The target was a HigA family addiction module antitoxin from uncultured Roseobacter sp.

Target sequence: MIALANPRHPREILSVEFIDKMKLTSKSVADSVFLAEDDIESIIAGTIDFTADLALRLSAFFGTTPDFWTALQQSYDLSLVRGNDRLQAKLGRIVPTMAIDIQRSTPY

Starting binder sequence: SRLQELIERVRRDPSPENLEALAQFLVSLGGPAELVRILIENHQAAYGQLLTEAEAEEVLRRVREAQ

The predicted pose of the binder on its target:
Amino acid sequence: MIALANPRHPREILSVEFIDKMKLTSKSVADSVFLAEDDIESIIAGTIDFTADLALRLSAFFGTTPDFWTALQQSYDLSLVRGNDRLQAKLGRIVPTMAIDIQRSTPY
Amino acid sequence: SRLQELIERVRRDPSPENLEALAQFLVSLGGPAELVRILIENHQAAYGQLLTEAEAEEVLRRVREAQ
């Protein structure tokens, strides 16, 4: 059984698994993707969002797809809410549109 | 998401066909195979344990072979 691990944000993956492992610098990556060095450093620090524009630039430079980066972002964000009891209680009160449509929709 | 759909298919039916479909989707993302494990781990942190360790390792083996 794969144990539930601490989730890892795409900014950490970028910093640790790409930049550091390939022995690059924030400056060299920024230059290669036409961003300022401060932008890369702010993304890694988490003070600027990890955007779709960034995902496109990183995918072109590192040879992934943009979907690799957005999948990391999405899975990380969802992993943070699993234990949120207030949110889970609110979710239980949301009526799915499919349930509303079935009651209103076609007889057979 | 497509990732969630494919993981659920393996959970319900861990056939070679479903394992291969999940592996090929992960290959299509283009990331290094060792980092694909992080996607599975993040997903399981979000939704609970869906794949057994054996199933997850078999998917990762297929990803590594395809790269």

All structures and binding effects described here were predicted computationally, and experiments might show something different.

The first variant changed binder alanine 56 to methionine and left predicted binding about the same. Neither side chain made a lasting contact with the target from this site in helix 4, so the longer one presumably had little to offer. The starting design remained the parent sequence.

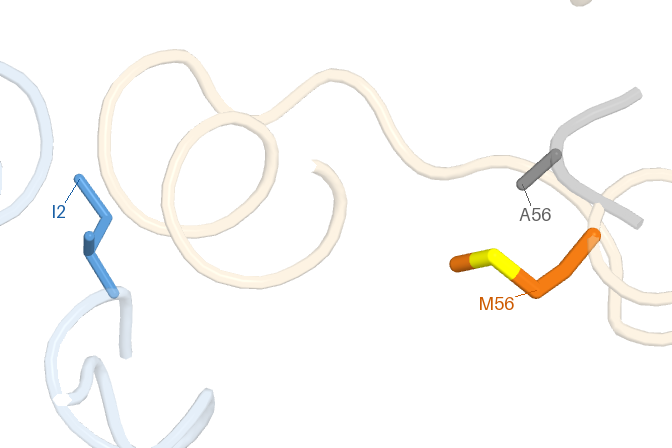
Alanine 56 to methionine, with the old side chain in gray, the new one in orange and target Ile2 in blue. Dashes in these pictures mark polar contacts in a single prediction; the text goes by what most predictions agree on, which may be fewer bonds.

Changing leucine 39 to isoleucine and asparagine 42 to valine, both in binder helix 3, was predicted to weaken binding. Leu39 had rested against target Phe68, Ala71 and Leu72, while Asn42 had hydrogen bonded to target Ser75 and the Arg8 backbone. The variant could not be placed reliably on the target and was dropped. Both new side chains were beta-branched, a shape less suited to helices, and valine lacked a polar group, so either replacement could have been responsible.

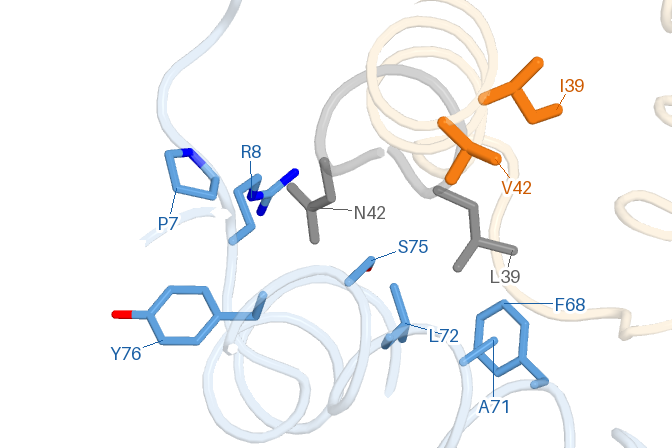
Leucine 39 to isoleucine and asparagine 42 to valine, laid onto the parent's pose beside target Pro7, Arg8, Phe68, Ala71, Leu72 and Ser75.

The calculation favored glycine 30 to alanine, in the loop after binder helix 2. Glycine had only grazed target Gly63, Thr64 and Thr65, whereas alanine reached target Phe68. The binder shifted, bringing its Asn42 against target Leu72 and giving up the backbone-to-backbone hydrogen bond between its Leu29 and target Thr65. The added methyl group may have improved nonpolar packing or steadied the loop. This variant became the parent sequence.

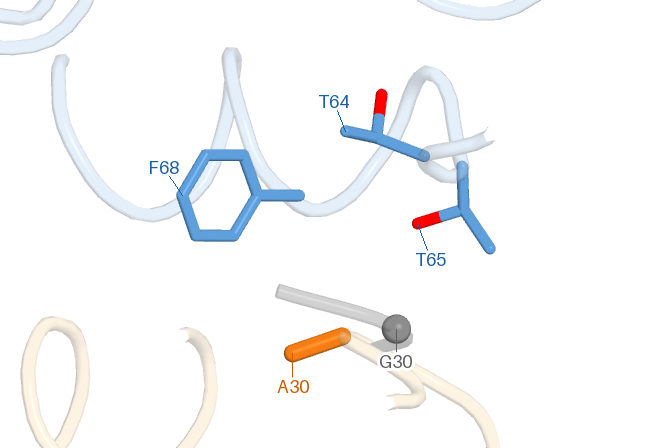
Glycine 30 to alanine, with target Thr64, Thr65 and Phe68.

Isoleucine 38 to phenylalanine, paired with tyrosine 47 to glutamine, was disfavored. In the parent's helix 3, Ile38 had lain against target Ile13 and Glu17, and Tyr47 had contacted target Leu78 while its backbone bonded to target Arg82. No dependable pose emerged, leaving the cause unresolved, and neither replacement was kept.

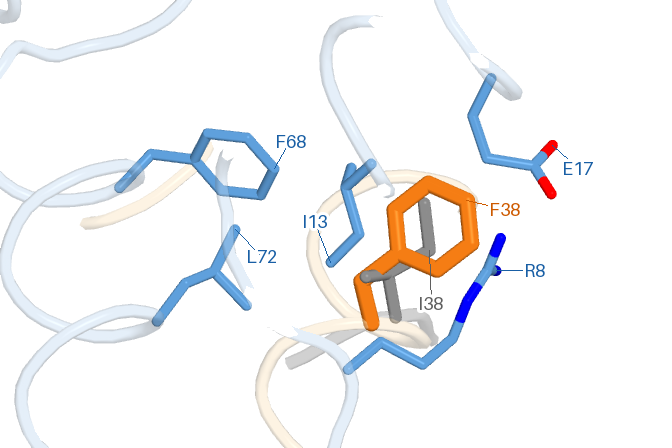
Isoleucine 38 to phenylalanine, with target Arg8, Ile13, Glu17, Phe68 and Leu72.

Leucine 35 to glycine together with isoleucine 38 to tyrosine was predicted to strengthen binding. Glycine gave up the leucine's packing against target Phe18 and Phe68, while tyrosine kept the contact with target Ile13 and added packing and a hydrogen bond to target Arg8. The binder moved again: its Leu29 regained the backbone bond to target Thr65, its Ala30 left target Phe68 for Thr64, and its Pro32 met target Phe18. Removing bulk from one turn of helix 3 may have let the larger, polar ring fit on the next. Both replacements were carried forward, their separate contributions unknown.

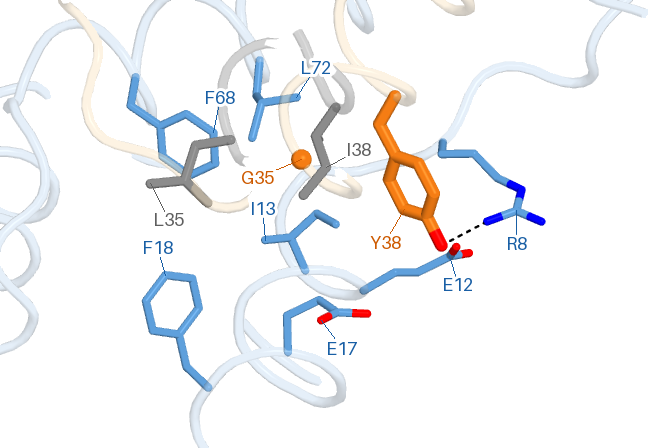
Leucine 35 to glycine and isoleucine 38 to tyrosine, with target Arg8, Ile13, Glu17, Phe18, Phe68 and Leu72.

The next variant combined leucine 19 to lysine with alanine 46 to valine, and the calculation favored it. Binder position 19, in helix 2, had no stable target contact before or after. In helix 3, Ala46 had touched target Leu78 and Ser79; valine kept the latter contact and bonded through its backbone to target Arg82. Binder Ser1 and Gln4 also gained hydrogen bonds to target Gln74, although binder Tyr38 and Asn42 lost theirs to target Arg8. Neither replacement could be credited alone, and both entered the parent sequence.

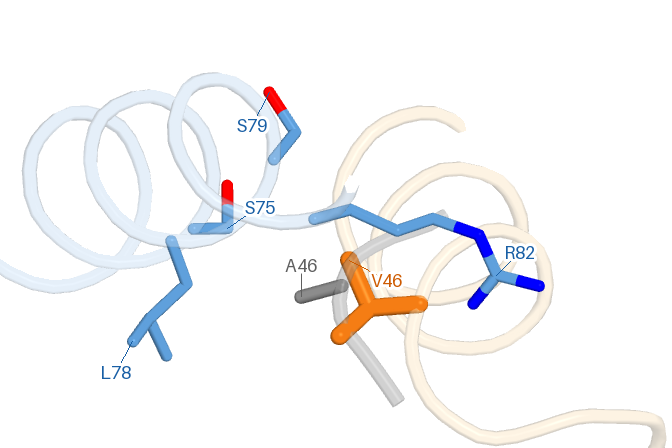
Alanine 46 to valine, with target Ser75, Leu78, Ser79 and Arg82.

Leucine 29 to histidine plus glycine 35 to methionine was predicted to weaken binding greatly. Binder Leu29, at the end of helix 2, had sat against target Asp67 and Phe68 with its backbone bonded to Thr65, and binder Gly35 had just brushed target Ile13, Phe68 and Leu72. The variant had no convincing bound arrangement and was discarded. A polar ring beside Phe68 and crowding by methionine were both plausible causes.

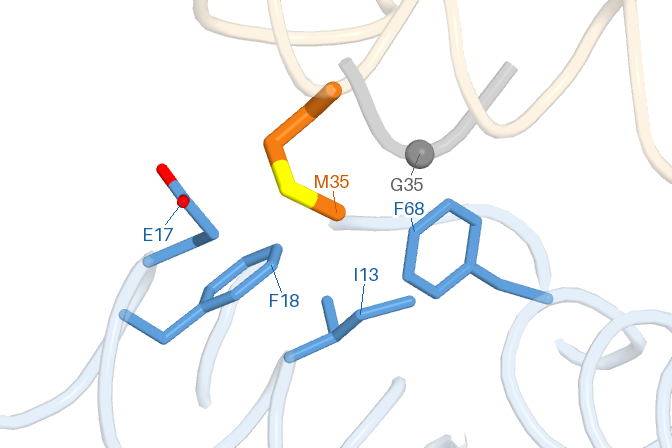
Glycine 35 to methionine, with target Ile13, Glu17, Phe18 and Phe68.

On its own, tyrosine 47 to lysine was disfavored by the calculation. The tyrosine by then only skimmed target Leu78, and lysine found no steady partner. Neighboring binder Val46 lost its backbone bond to target Arg82, perhaps because the new positive charge repelled the arginine. The parent sequence kept Tyr47.

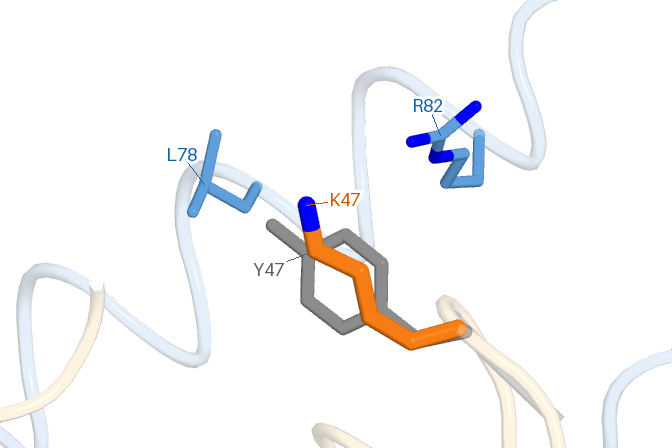
Tyrosine 47 to lysine, with target Leu78 and Arg82.

Shortening glutamine 4 to alanine, in binder helix 1, was predicted to weaken binding. Glutamine had hydrogen bonded to target Gln74 and packed against both Gln74 and Leu78. Alanine held none of these contacts, and the bond from binder Val46 to target Arg82 also disappeared. The longer side chain seemed necessary to reach this target helix, and it was retained.

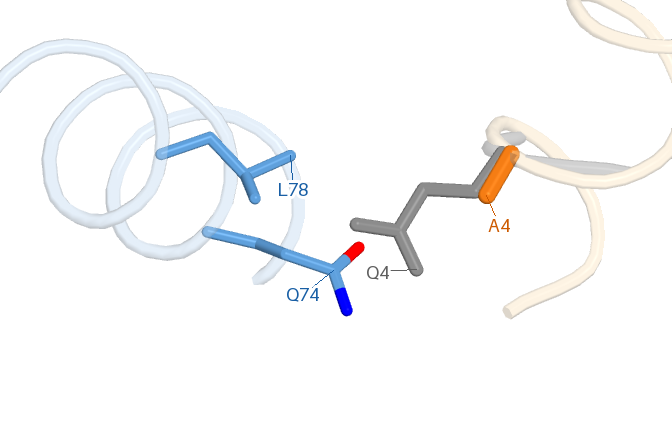
Glutamine 4 to alanine, with target Gln74 and Leu78.

Tyrosine 38 to glutamine with tyrosine 47 to valine made little difference to predicted binding. Binder Tyr38 had been lying against target Pro10 and Leu72; glutamine kept the Leu72 contact and bonded to the target's Arg8 backbone. Valine gave up only a glancing contact with target Leu78. The new bond may have helped offset hydrogen bonds lost elsewhere, to target Gln74 and Arg82. The parent sequence was unchanged.

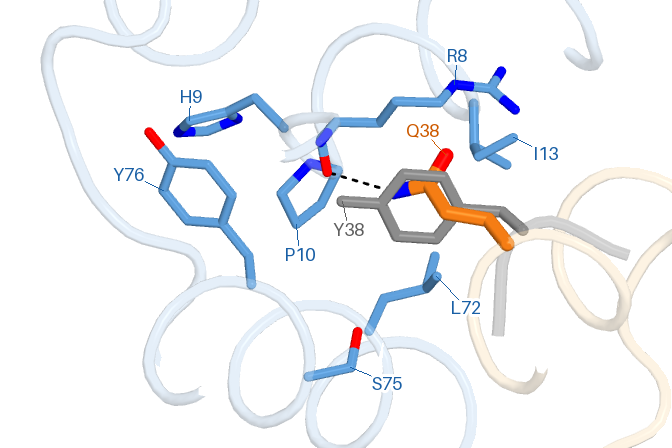
Tyrosine 38 to glutamine, with target Arg8, His9, Pro10, Ile13 and Leu72.

Histidine 43 to asparagine, in binder helix 3, was favored by the calculation. Histidine had simply rested on target Ser75, whereas asparagine formed a hydrogen bond with it. No other contacts changed, suggesting that the compact amide was a better partner for the serine. Asn43 was carried forward.

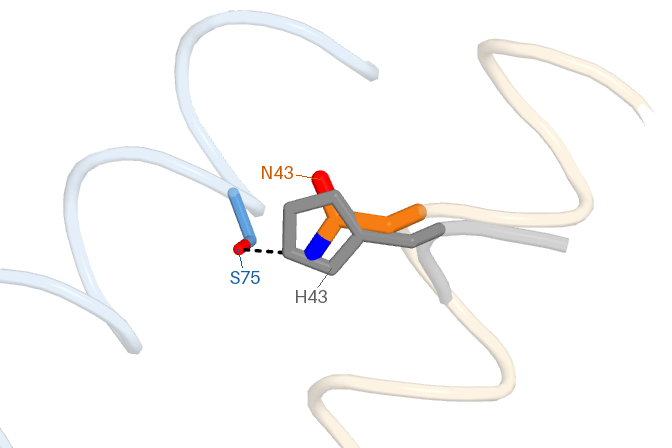
Histidine 43 to asparagine, with target Ser75.

Lengthening the adjacent asparagine 42 to glutamine was predicted to strengthen binding. In this parent, asparagine had bonded to the backbone of target Ser75. Glutamine bonded instead to Ser79, one turn along the same target helix. The extra methylene probably let the amide reach a better-placed partner, and the variant became the parent sequence.

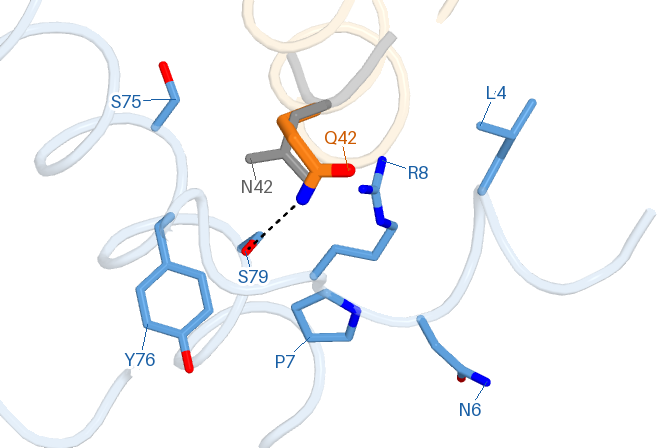
Asparagine 42 to glutamine, with target Pro7, Arg8, Ser75, Tyr76 and Ser79.

The calculation disfavored glycine 35 to glutamine. The new side chain packed against target Ile13, Glu17 and Phe68, where glycine had made hardly any contact. However, binder Pro32 and Glu34 lost touch with target Glu17, and binder Tyr38 with target Pro10. Filling this space apparently displaced useful neighboring contacts and put an amide against a partly nonpolar surface. Gly35 stayed.

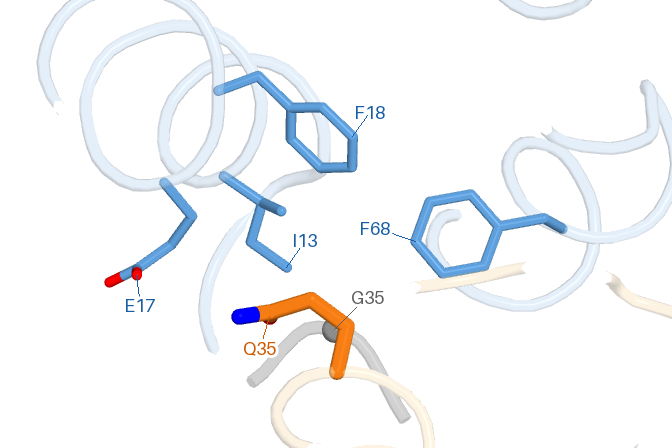
Glycine 35 to glutamine, with target Ile13, Glu17, Phe18 and Phe68.

Proline 32 to tyrosine, in the loop before binder helix 3, was predicted to weaken binding sharply. Proline had nestled among target Glu17, Phe18 and Phe68. Tyrosine kept only Phe18 of these and reached toward target Met22, while binder Val46 lost its bond to target Arg82. Proline's compact ring likely both fitted this patch and held the loop in shape, and it remained in the parent sequence.

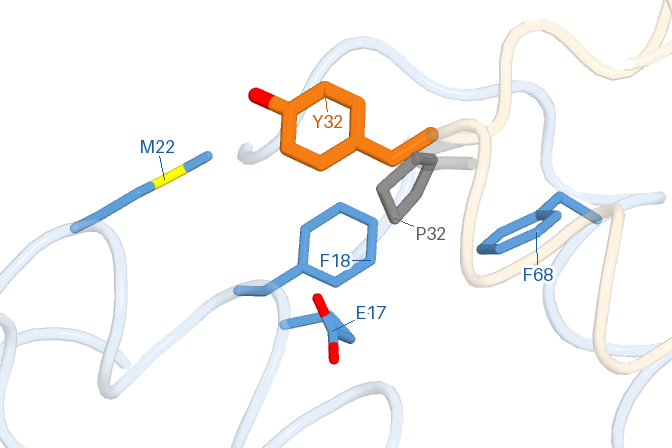
Proline 32 to tyrosine, with target Glu17, Phe18, Met22 and Phe68.

A variant joining leucine 29 to histidine with tyrosine 38 to lysine was strongly disfavored. Binder Leu29 had still engaged target Thr65, Asp67 and Phe68, and binder Tyr38 had covered target Arg8, Pro10 and Leu72 while bonding to the Arg8 backbone. The variant could not be positioned with confidence and was set aside. Histidine may have suited the leucine's site poorly, or lysine may have been repelled by Arg8, but neither was tested alone.

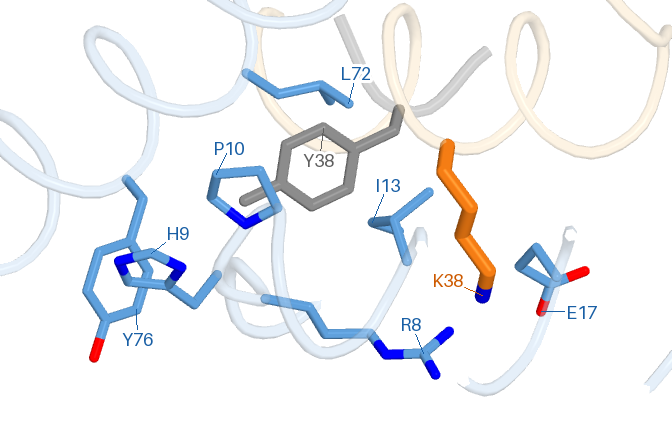
Tyrosine 38 to lysine, with target Arg8, Pro10, Ile13, Glu17 and Leu72.

Predicted binding was essentially unchanged by alanine 45 to glutamate with tyrosine 47 to glutamine. Binder position 45 bonded to target Arg82 through its backbone with either side chain, and position 47 lost only faint contacts with target Leu78 and Arg82. Neither side chain appeared to contribute much, and the parent sequence stood.

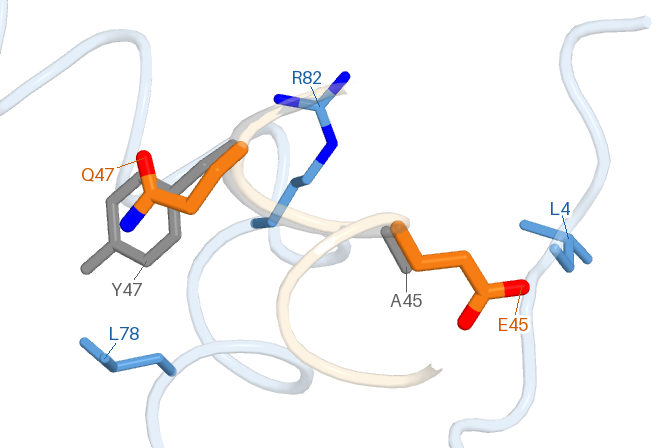
Alanine 45 to glutamate and tyrosine 47 to glutamine, with target Leu4, Leu78 and Arg82.

Glutamine 4 to leucine combined with leucine 39 to tryptophan was predicted to weaken binding by a wide margin. Binder Leu4 still touched target Gln74, as glutamine had. At position 39, tryptophan kept the contact with target Ala71 but lost Leu72, and binder Asn43 lost its bond to target Ser75. A new salt bridge from binder Glu41 to target Arg8 did not compensate. The indole may have been too bulky, though its effect was not isolated, and both replacements were rejected.

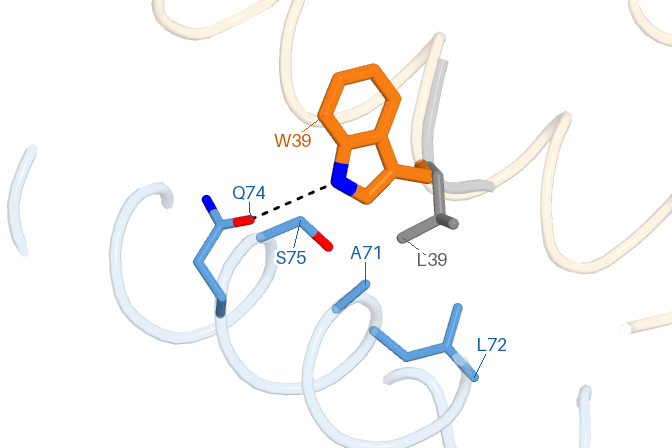
Leucine 39 to tryptophan, with target Ala71, Leu72, Gln74 and Ser75.

The best design overall was the variant that introduced Gln42, which also carried Lys19, Ala30, Gly35, Tyr38, Asn43 and Val46. The calculation favored it far above the starting design and modelled its interface with confidence.

Final binder sequence: SRLQELIERVRRDPSPENKEALAQFLVSLAGPAEGVRYLIEQNQAVYGQLLTEAEAEEVLRRVREAQ

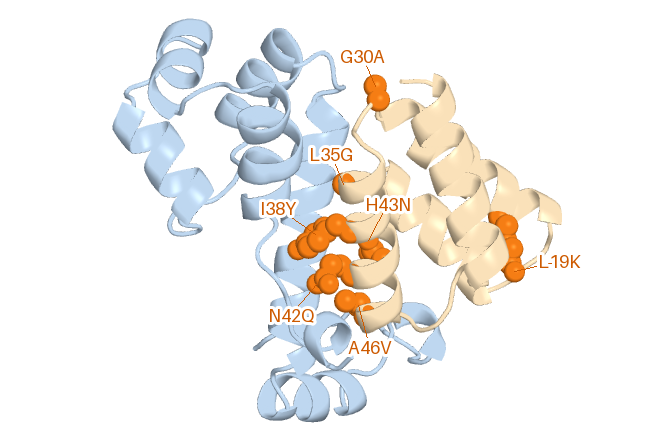
The whole final complex, with the target in pale blue, the binder in pale orange and side chains that differ from the start as orange spheres.

Taken together, the predictions favored a binder that met the target's nonpolar patch around Phe18, Phe68 and Leu72 with small or medium nonpolar residues. On the binder, that meant Leu29 with its backbone bonded to target Thr65, Ala30 and Pro32 in the loop, and Leu39 against target Ala71 and Leu72. Glycine at binder position 35 was favored alongside a residue at 38 able both to pack and to hydrogen bond near target Arg8. Tyrosine filled that role, and glutamine did comparably in a paired variant.

Along the target helix from Gln74 to Arg82, the predictions favored neutral amides of suitable length: binder Gln4 for target Gln74, Asn43 for Ser75 and Gln42 for Ser79. The binder backbone at 45 and 46 engaged target Arg82, with Val46 packed alongside, while the side chains at 45, 47 and 56 tolerated some change. Among single binder replacements, the calculation argued against tyrosine at 32 most strongly, and also against glutamine at 35, alanine at 4 and lysine at 47. Histidine at 29, methionine at 35, phenylalanine or lysine at 38, isoleucine or tryptophan at 39, valine at 42 and leucine at 4 were disfavored only in pairs, so the case for avoiding each was less certain.